Mutating a minibinder against a bacterial hydroxylase

The target is a bacterial hydroxylase, or possibly one domain of it: MQVPEHTIHYLEIVTPDVAAVRELYEQAYGWRFRPEPALGNAVVAELSNGSRCGIRAPLRDTEAPTVRTYLRVADLDQAAQRAQQLGAQLAIDRMELGAHGTIAIFQIGGIEQGLWQLPR

The starting minibinder is: SSRSRRARRAARLARAIRRVDEHLSPSSREFLERIERLEEEGGDEEEVEAASASASMILLFIMVQDPAAGRRILAVLRSD

The predicted pose of the binder on its target:
Amino acid sequence: MQVPEHTIHYLEIVTPDVAAVRELYEQAYGWRFRPEPALGNAVVAELSNGSRCGIRAPLRDTEAPTVRTYLRVADLDQAAQRAQQLGAQLAIDRMELGAHGTIAIFQIGGIEQGLWQLPR
Amino acid sequence: SSRSRRARRAARLARAIRRVDEHLSPSSREFLERIERLEEEGGDEEEVEAASASASMILLFIMVQDPAAGRRILAVLRSD
């Protein structure tokens, strides 16, 4: 099941206390997390609407905790270019995630927004 | 043999990252150490692909957050 284009496909939670956050979401919302090494060693839950949530530790001790969303897009390069034309800066213009697809991350207005192209 | 080559490449990248980046979180360091061990212990196609993707992902985030560290990692990879 896939979420509609331009809606949230993936919720990325970066936290120094993965266990505490995971336990809260499991207990409060019934989400079931499994390890996913290919996504930065996240634990990932598949949600009932077809979106996913991943919880991971910071990759570096200087990485601030955050919640980042990734919008599903049909064509990553086109969507990233469109965001740039509308004033965004690309932090990551293309990252291949193998079987998980491809992502980009742009910055505008002090926030980071992800884009996710699922495999064909 | 192609799987071994991919595992060796992922391990080399993981080792370069651990050698250079002094700011790796403990969990990242531990994870990269596991990727390095795939070279000796082996792994199936899924494990090798995940290791390759994860090591690359970590490098790209380092290059965004700390370009100087990223450049040092690339230099280590080139000199090896």

All structures and binding changes described here are computational predictions, not experimental observations.

What happens if the binder takes His23 to Tyr, Glu49 to Val and Ile58 to Gly? His23 rests on target Arg60 and hydrogen-bonds to Asp61, Glu49 grazes target Gly98 and Ala99, and Ile58 packs against target Leu59. Predicted binding is far weaker, and the starting design remains the current lead. No reliable bound arrangement emerges. Glycine may cost both packing and helix stability, but the blame cannot be assigned to one mutation.

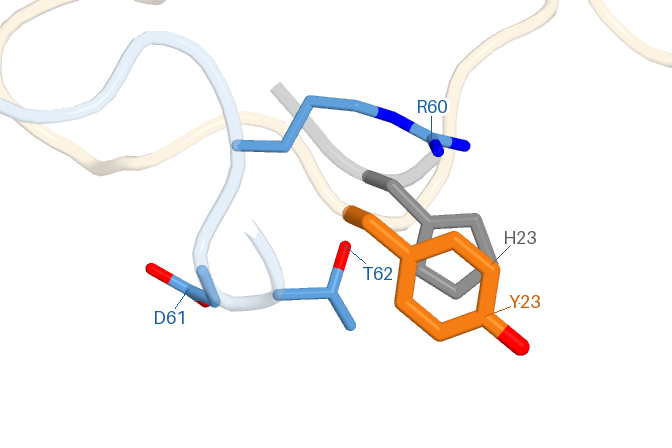
His23 to Tyr near target Arg60, Asp61 and Thr62, with the old side chain gray, the new one orange and target residues blue. These views use one predicted model apiece and draw its polar contacts as dashes; the discussion ignores those that don't recur across predictions.

How does the binder fare with Asp21 to Asn, His23 to Gly and Leu24 to Met? Asp21 forms a salt bridge with target Arg60, His23 holds Arg60 and Asp61, and Leu24 brushes the same target loop. The combination is computed to be highly unfavorable and is dropped. Again the binder finds no convincing placement, perhaps because its loop loses a charge and gains flexibility at once.

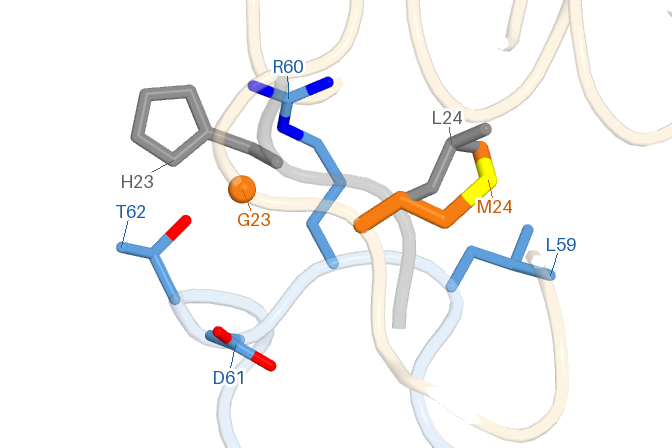
His23 to Gly and Leu24 to Met beside target Leu59, Arg60 and Asp61.

Does it matter if Ser28 goes to Thr? This serine, in the binder's second helix, lies against target Leu59 and hydrogen-bonds to its backbone. Predicted binding is stronger, and this candidate becomes the current lead. Threonine makes the same contacts, so they do not explain the gain, though its extra methyl group may fit more snugly against the leucine.

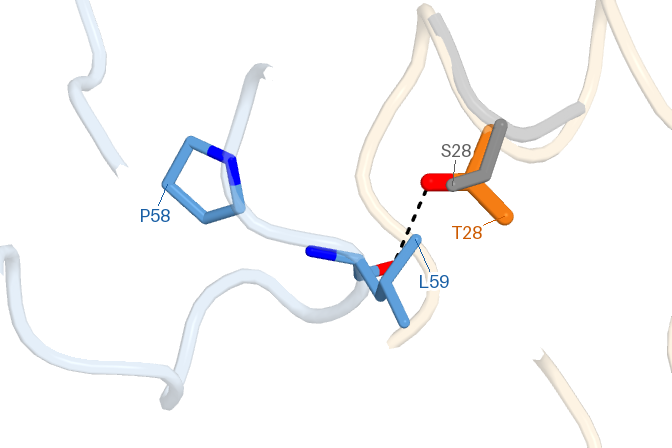
Ser28 to Thr beside target Pro58 and Leu59.

What about Phe31 to Val together with Leu60 to Lys? In the current lead, Phe31 sits on target Gly40 and Asn41, and Leu60, in the third helix, on target Met95. The modelled interaction gets stronger, and both mutations are carried forward. Each new residue keeps the same partners, lysine presumably through the hydrocarbon part of its side chain. Binder Ser27 gains a hydrogen bond to target Asn41 and binder Ala53 reaches target Ala38, suggesting a small resettling that cannot be credited to either mutation alone.

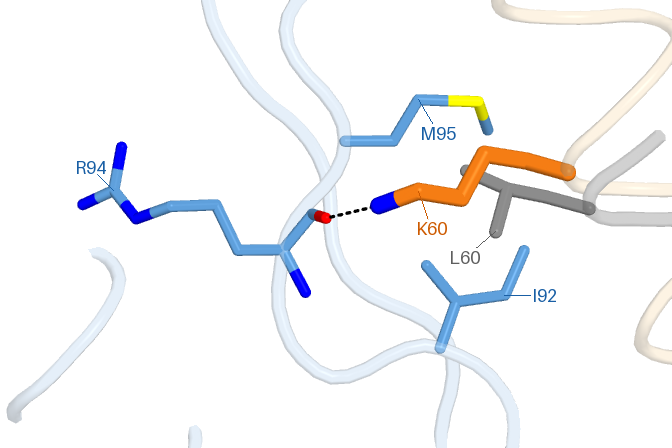
Leu60 to Lys near target Ile92, Arg94 and Met95.

Now, what follows from Asp21 to Asn with Phe61 to Tyr? Asp21 pairs with target Arg60, while Phe61 nestles among target Leu59, Ile92, Met95 and Ile105. The pair is predicted to be deleterious and is not kept. Tyrosine retains the packing and adds a hydrogen bond to target Tyr70, while asparagine trades the salt bridge for a hydrogen bond and packing. The lost charge, or the cost of placing a hydroxyl in greasy surroundings, may outweigh the new bonds.

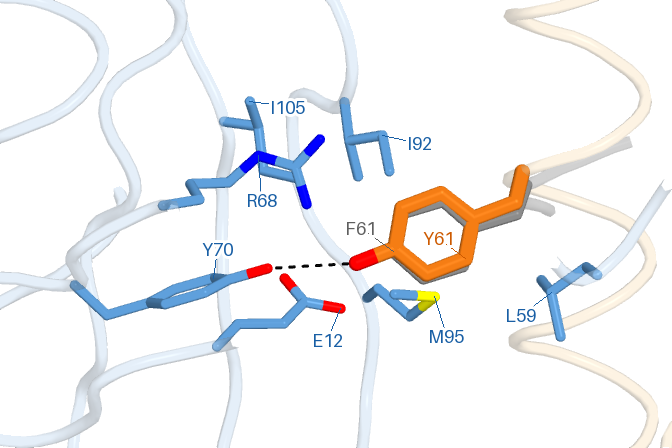
Phe61 to Tyr among target Leu59, Tyr70, Ile92, Met95 and Ile105.

Suppose Leu24 goes to Phe and Gln65 to Leu: what then? Leu24 only skims target Leu59 and Arg60, and Gln65 leans on target Glu63 and hydrogen-bonds to it. Predicted binding is much weaker, so the current lead stands. Phe24 packs on target Leu59 and Leu65 on target Ile92, but the binder shifts, and its His23 and Ser25 lose hydrogen bonds to target Asp61 and Leu59. The new hydrophobic contacts seem to come at the expense of the loop's polar grip.

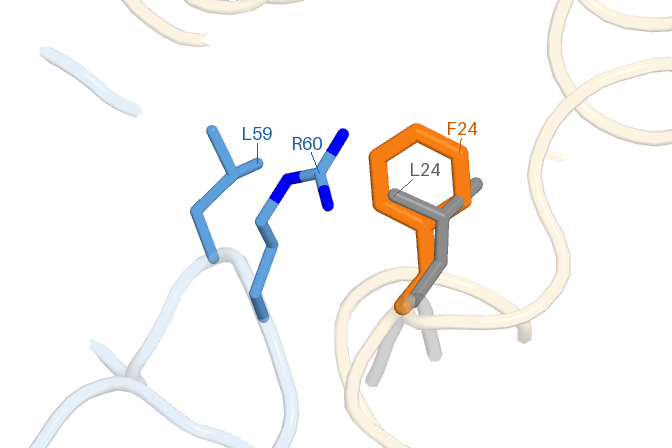
Leu24 to Phe beside target Leu59 and Arg60.

What if Gln65 to Leu comes instead with Ser27 to Gln and Ile62 to Val? Gln65 hydrogen-bonds to target Glu63 and Ser27 to target Asn41, while Ile62 hardly reaches target Arg60. The modelled interaction gets weaker, and the candidate is set aside. Gln27 lies against target Asn41 and Ala57, Leu65 against Arg60 and Glu63, and Val62 stays marginal. The hydrogen bonds have given way to simple packing, probably a poor exchange against such polar partners.

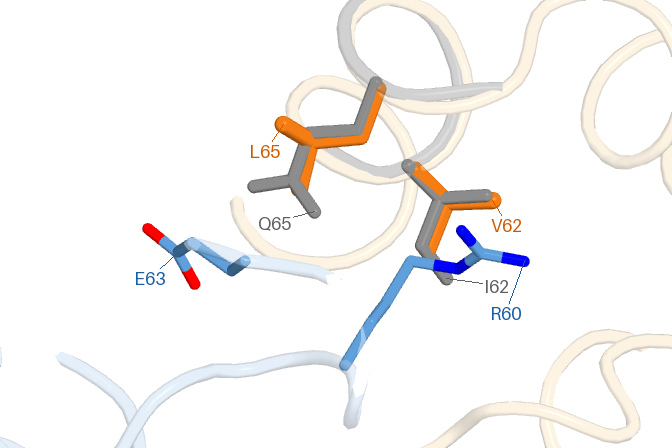
Gln65 to Leu and Ile62 to Val near target Arg60 and Glu63.

How does the target respond to Lys60 to Tyr and Phe61 to Asp in the binder? Lys60 lies on target Met95, and Phe61 occupies the hydrophobic patch beside it. This candidate is computed to be strongly unfavorable and goes no further. Tyr60 touches target Ile92 and Met95, but the new aspartate keeps only Leu59 from the patch and comes close to the negative charge of target Glu63. Lost nonpolar burial and charge repulsion are the likely causes.

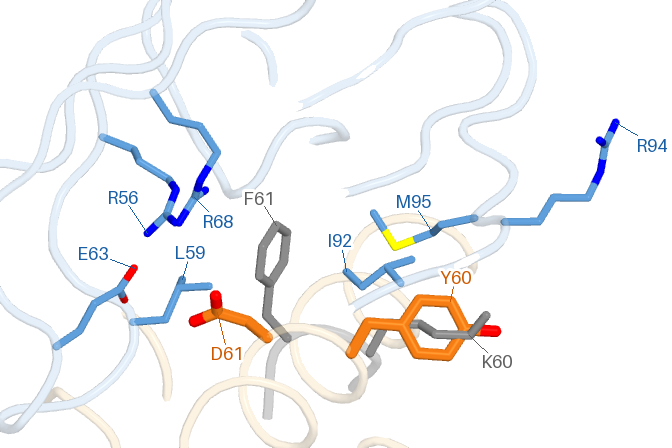
Phe61 to Asp and Lys60 to Tyr near target Leu59, Glu63, Ile92 and Met95.

What comes of His23 to Asp, Ser25 to Thr and Ala53 to Ile? His23 contacts target Arg60 and Asp61, Ser25 hydrogen-bonds to the backbone of target Pro58 and Leu59, and Ala53 touches target Ala38. The set is predicted to be beneficial and gives the new current lead. Asp23 forms a salt bridge with Arg60 and keeps the backbone bond to Asp61, despite their like charges. Thr25 preserves the serine's bonds while packing along target Pro58 to Arg60, and Ile53 extends to target Leu97. Any of these could supply the gain.

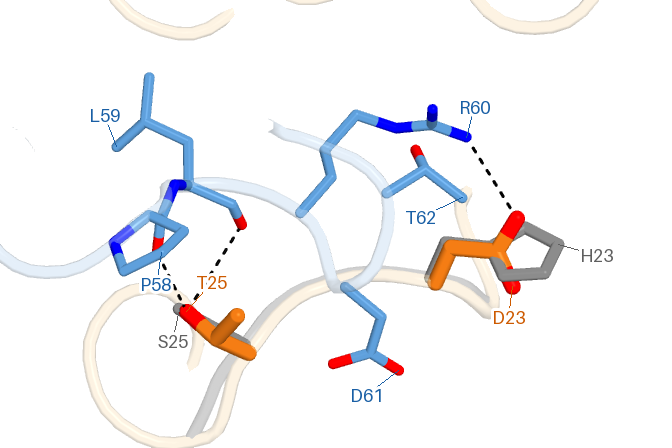
Ser25 to Thr and His23 to Asp along target Pro58, Leu59, Arg60 and Asp61.

Where do Asp23 to Pro and Ala50 to Asp take us? Asp23 has its salt bridge to target Arg60 and backbone bond to Asp61, and Ala50 rests on target Pro37 and Ala38. Predicted binding is about the same, and neither mutation is adopted. Proline keeps the backbone bond, shedding both the salt bridge and the repulsion from Asp61, effects that may offset each other. Asp50 still packs, though it approaches the like charge of target Glu36.

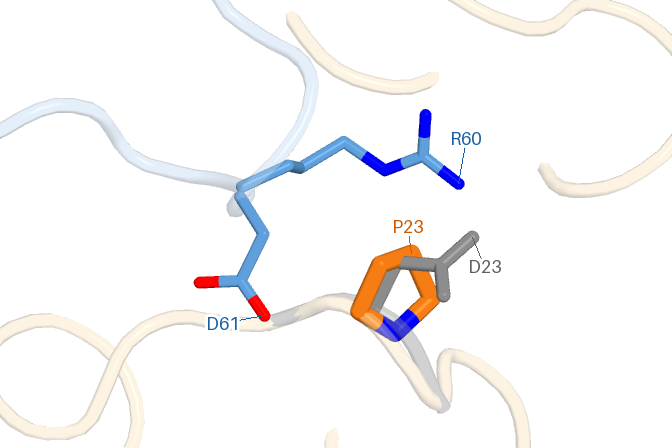
Asp23 to Pro beside target Arg60 and Asp61.

And if the mutations are Leu24 to Phe, Glu49 to Arg and Asp66 to Val? Leu24 and Glu49 make only glancing contact with the target, whereas Asp66 forms a salt bridge with its Arg60. Predicted binding is weaker, leaving the current lead in place. Phe24 and Val66 both pack on Arg60, and Arg49 finds no stable partner. The salt bridge is gone, as is a hydrogen bond from binder Thr25 to target Leu59, and these losses plausibly account for the decline.

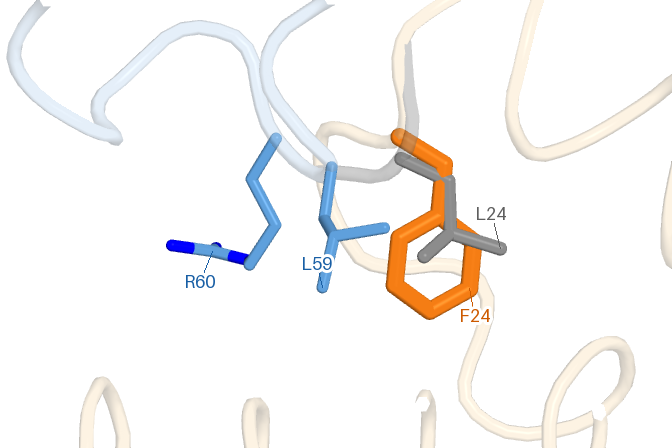
Leu24 to Phe near target Leu59 and Arg60.

What does Glu22 to Ile do? This glutamate sits in the binder's loop without lasting contact with the target. The mutation is predicted to be neutral and is not retained. Isoleucine finds no partner either, which probably explains the indifference.

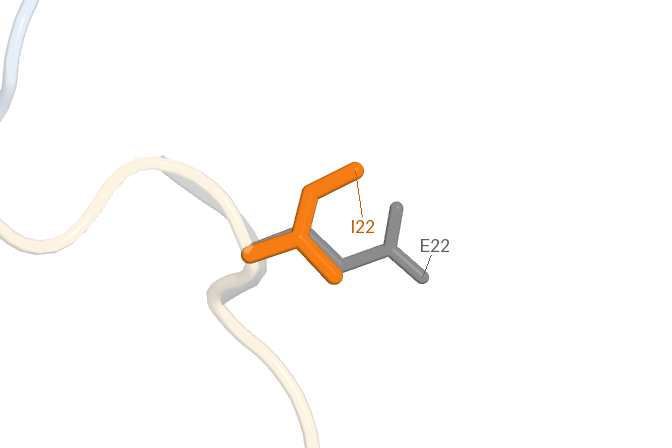
Glu22 to Ile, with no target residue near enough to be drawn.

How about Ser54 to Gly with Met57 to Phe, both in the third helix? Ser54 touches target Ala38, and Met57 lies between target Leu39 and Met95. The modelled interaction is essentially unchanged, so the current lead stays. Phe57 adds target Gly40 and Leu59 as partners, but Gly54 scarcely meets Ala38, and binder Ala50 loses its packing. Gains and losses may balance.

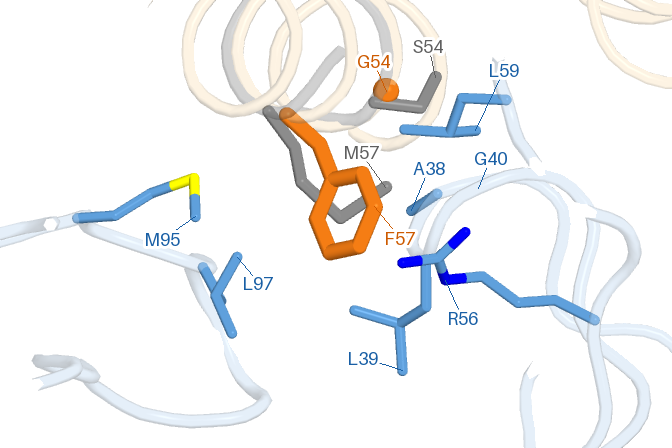
Met57 to Phe and Ser54 to Gly near target Ala38, Leu39, Gly40, Leu59 and Met95.

What is the effect of Ala50 to Glu by itself? The alanine sits against target Pro37 and Ala38. The mutation is computed to be unfavorable and is discarded. Glutamate keeps that packing but brings its charge near target Glu36, and binder Ser27 loses its hydrogen bond to target Asn41. Repulsion may contribute, but aspartate was tolerated here alongside another mutation, so the longer side chain may matter too.

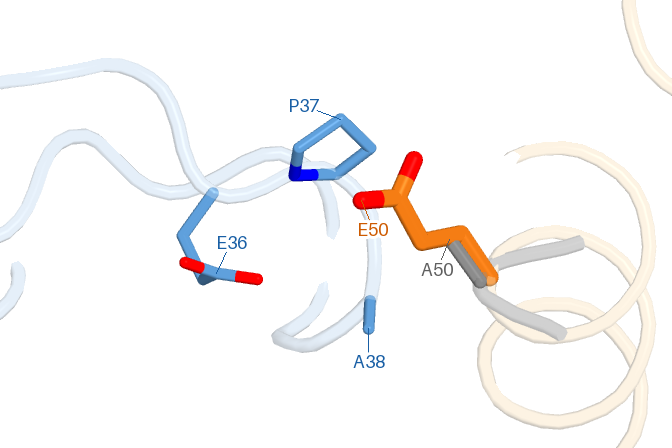
Ala50 to Glu beside target Glu36, Pro37 and Ala38.

Does Met57 to Leu change anything? The methionine packs against target Leu39 and Met95. Predicted binding holds about level, and methionine stays. Leucine keeps both partners and adds target Leu97, while binder Phe61 loses touch with Met95. The site appears to accept hydrophobic side chains of different shapes.

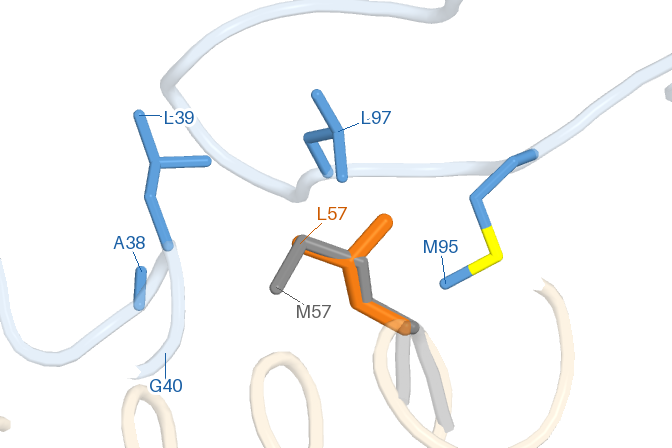
Met57 to Leu among target Leu39, Met95 and Leu97.

What results from combining Val31 to Phe, Ala50 to Asp and Met57 to Phe? Val31 lies on target Gly40 and Asn41, Ala50 on Pro37 and Ala38, and Met57 on Leu39 and Met95. Together they are predicted to be neutral, and none is carried forward. Phe31 meets target Pro37 and Asn41, Asp50 keeps only Pro37, and Phe57 again adds Gly40 and Leu59. Binder Ser27 loses its bond to Asn41, so contacts seem to be redistributed without net gain.

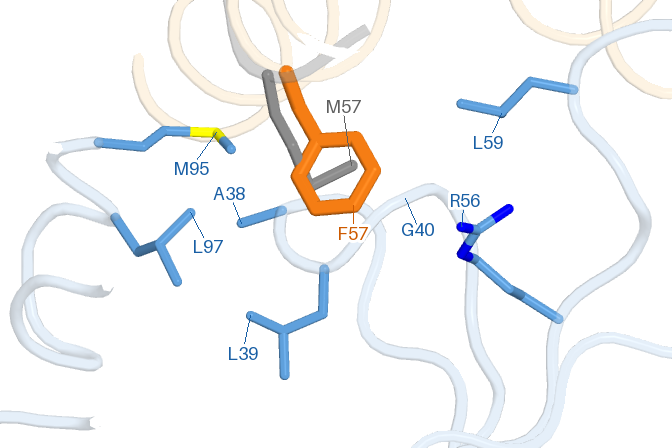
Met57 to Phe near target Leu39, Gly40, Leu59 and Met95.

What happens when Asp23 goes to Met? The aspartate pairs with target Arg60 and lies near the like charge of Asp61, to which it is bonded through the backbone. The modelled interaction is much the same, and aspartate is kept. Methionine packs on Arg60 and preserves the backbone bond. As with proline, this suggests that the salt bridge from this position is dispensable.

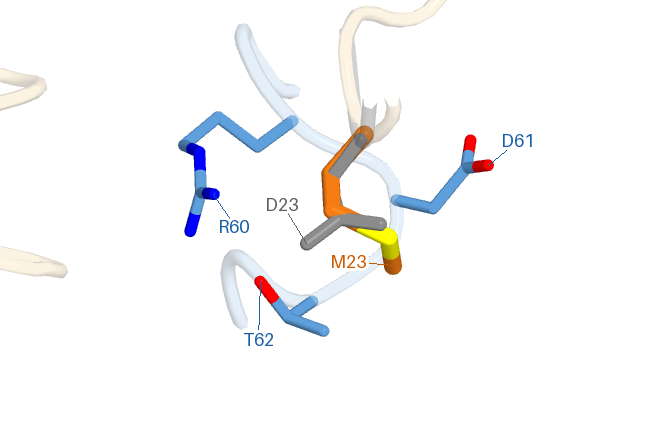
Asp23 to Met beside target Arg60, Asp61 and Thr62.

The best design overall carries His23 to Asp, Ser25 to Thr, Ser28 to Thr, Phe31 to Val, Ala53 to Ile and Leu60 to Lys. Its interface is modelled with confidence, and its predicted binding is far stronger than at the start.

Its sequence is: SSRSRRARRAARLARAIRRVDEDLTPSTREVLERIERLEEEGGDEEEVEAASISASMILKFIMVQDPAAGRRILAVLRSD

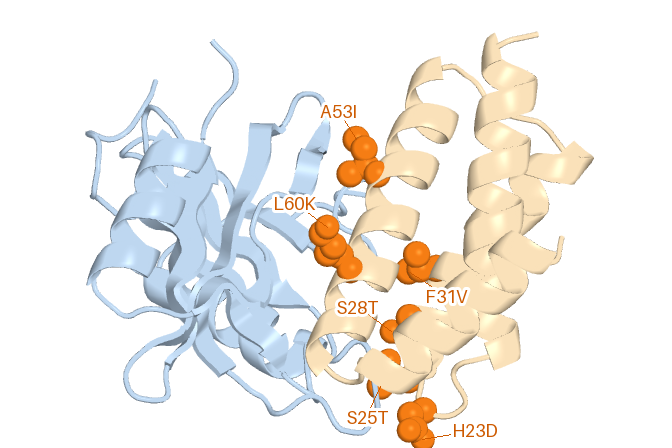
The final complex, with the target pale blue, the binder pale orange and the side chains that differ from the start as orange spheres.

So what does this target want from a binder? Along the target loop from Pro58 to Asp61, the predictions favor small hydroxyl-bearing residues that bond to the backbone while packing closely: threonine at binder position 28 and probably at 25. They favor keeping binder Asp21 and Asp66 around target Arg60, and the polar Ser27 and Gln65 beside target Asn41 and Glu63, although these were only ever changed in combinations. Binder position 23 accepts Asp, Pro or Met, each retaining the backbone bond to target Asp61.

On the hydrophobic side, the predictions favor binder Phe61 against target Leu59, Ile92, Met95 and Ile105, flanked by the untested Val64 and by a nonpolar residue at 57, whether Met, Leu or Phe. Binder Val31, Ile53 and Lys60 belong to improved candidates, though their separate contributions are unknown. What the predictions disfavor is glutamate at binder position 50 near target Glu36, along with combinations that put a charge at 61, enlarge Leu24 to Phe, or give up salt bridges and hydrogen bonds at the target's Arg60 and Glu63 for mere packing.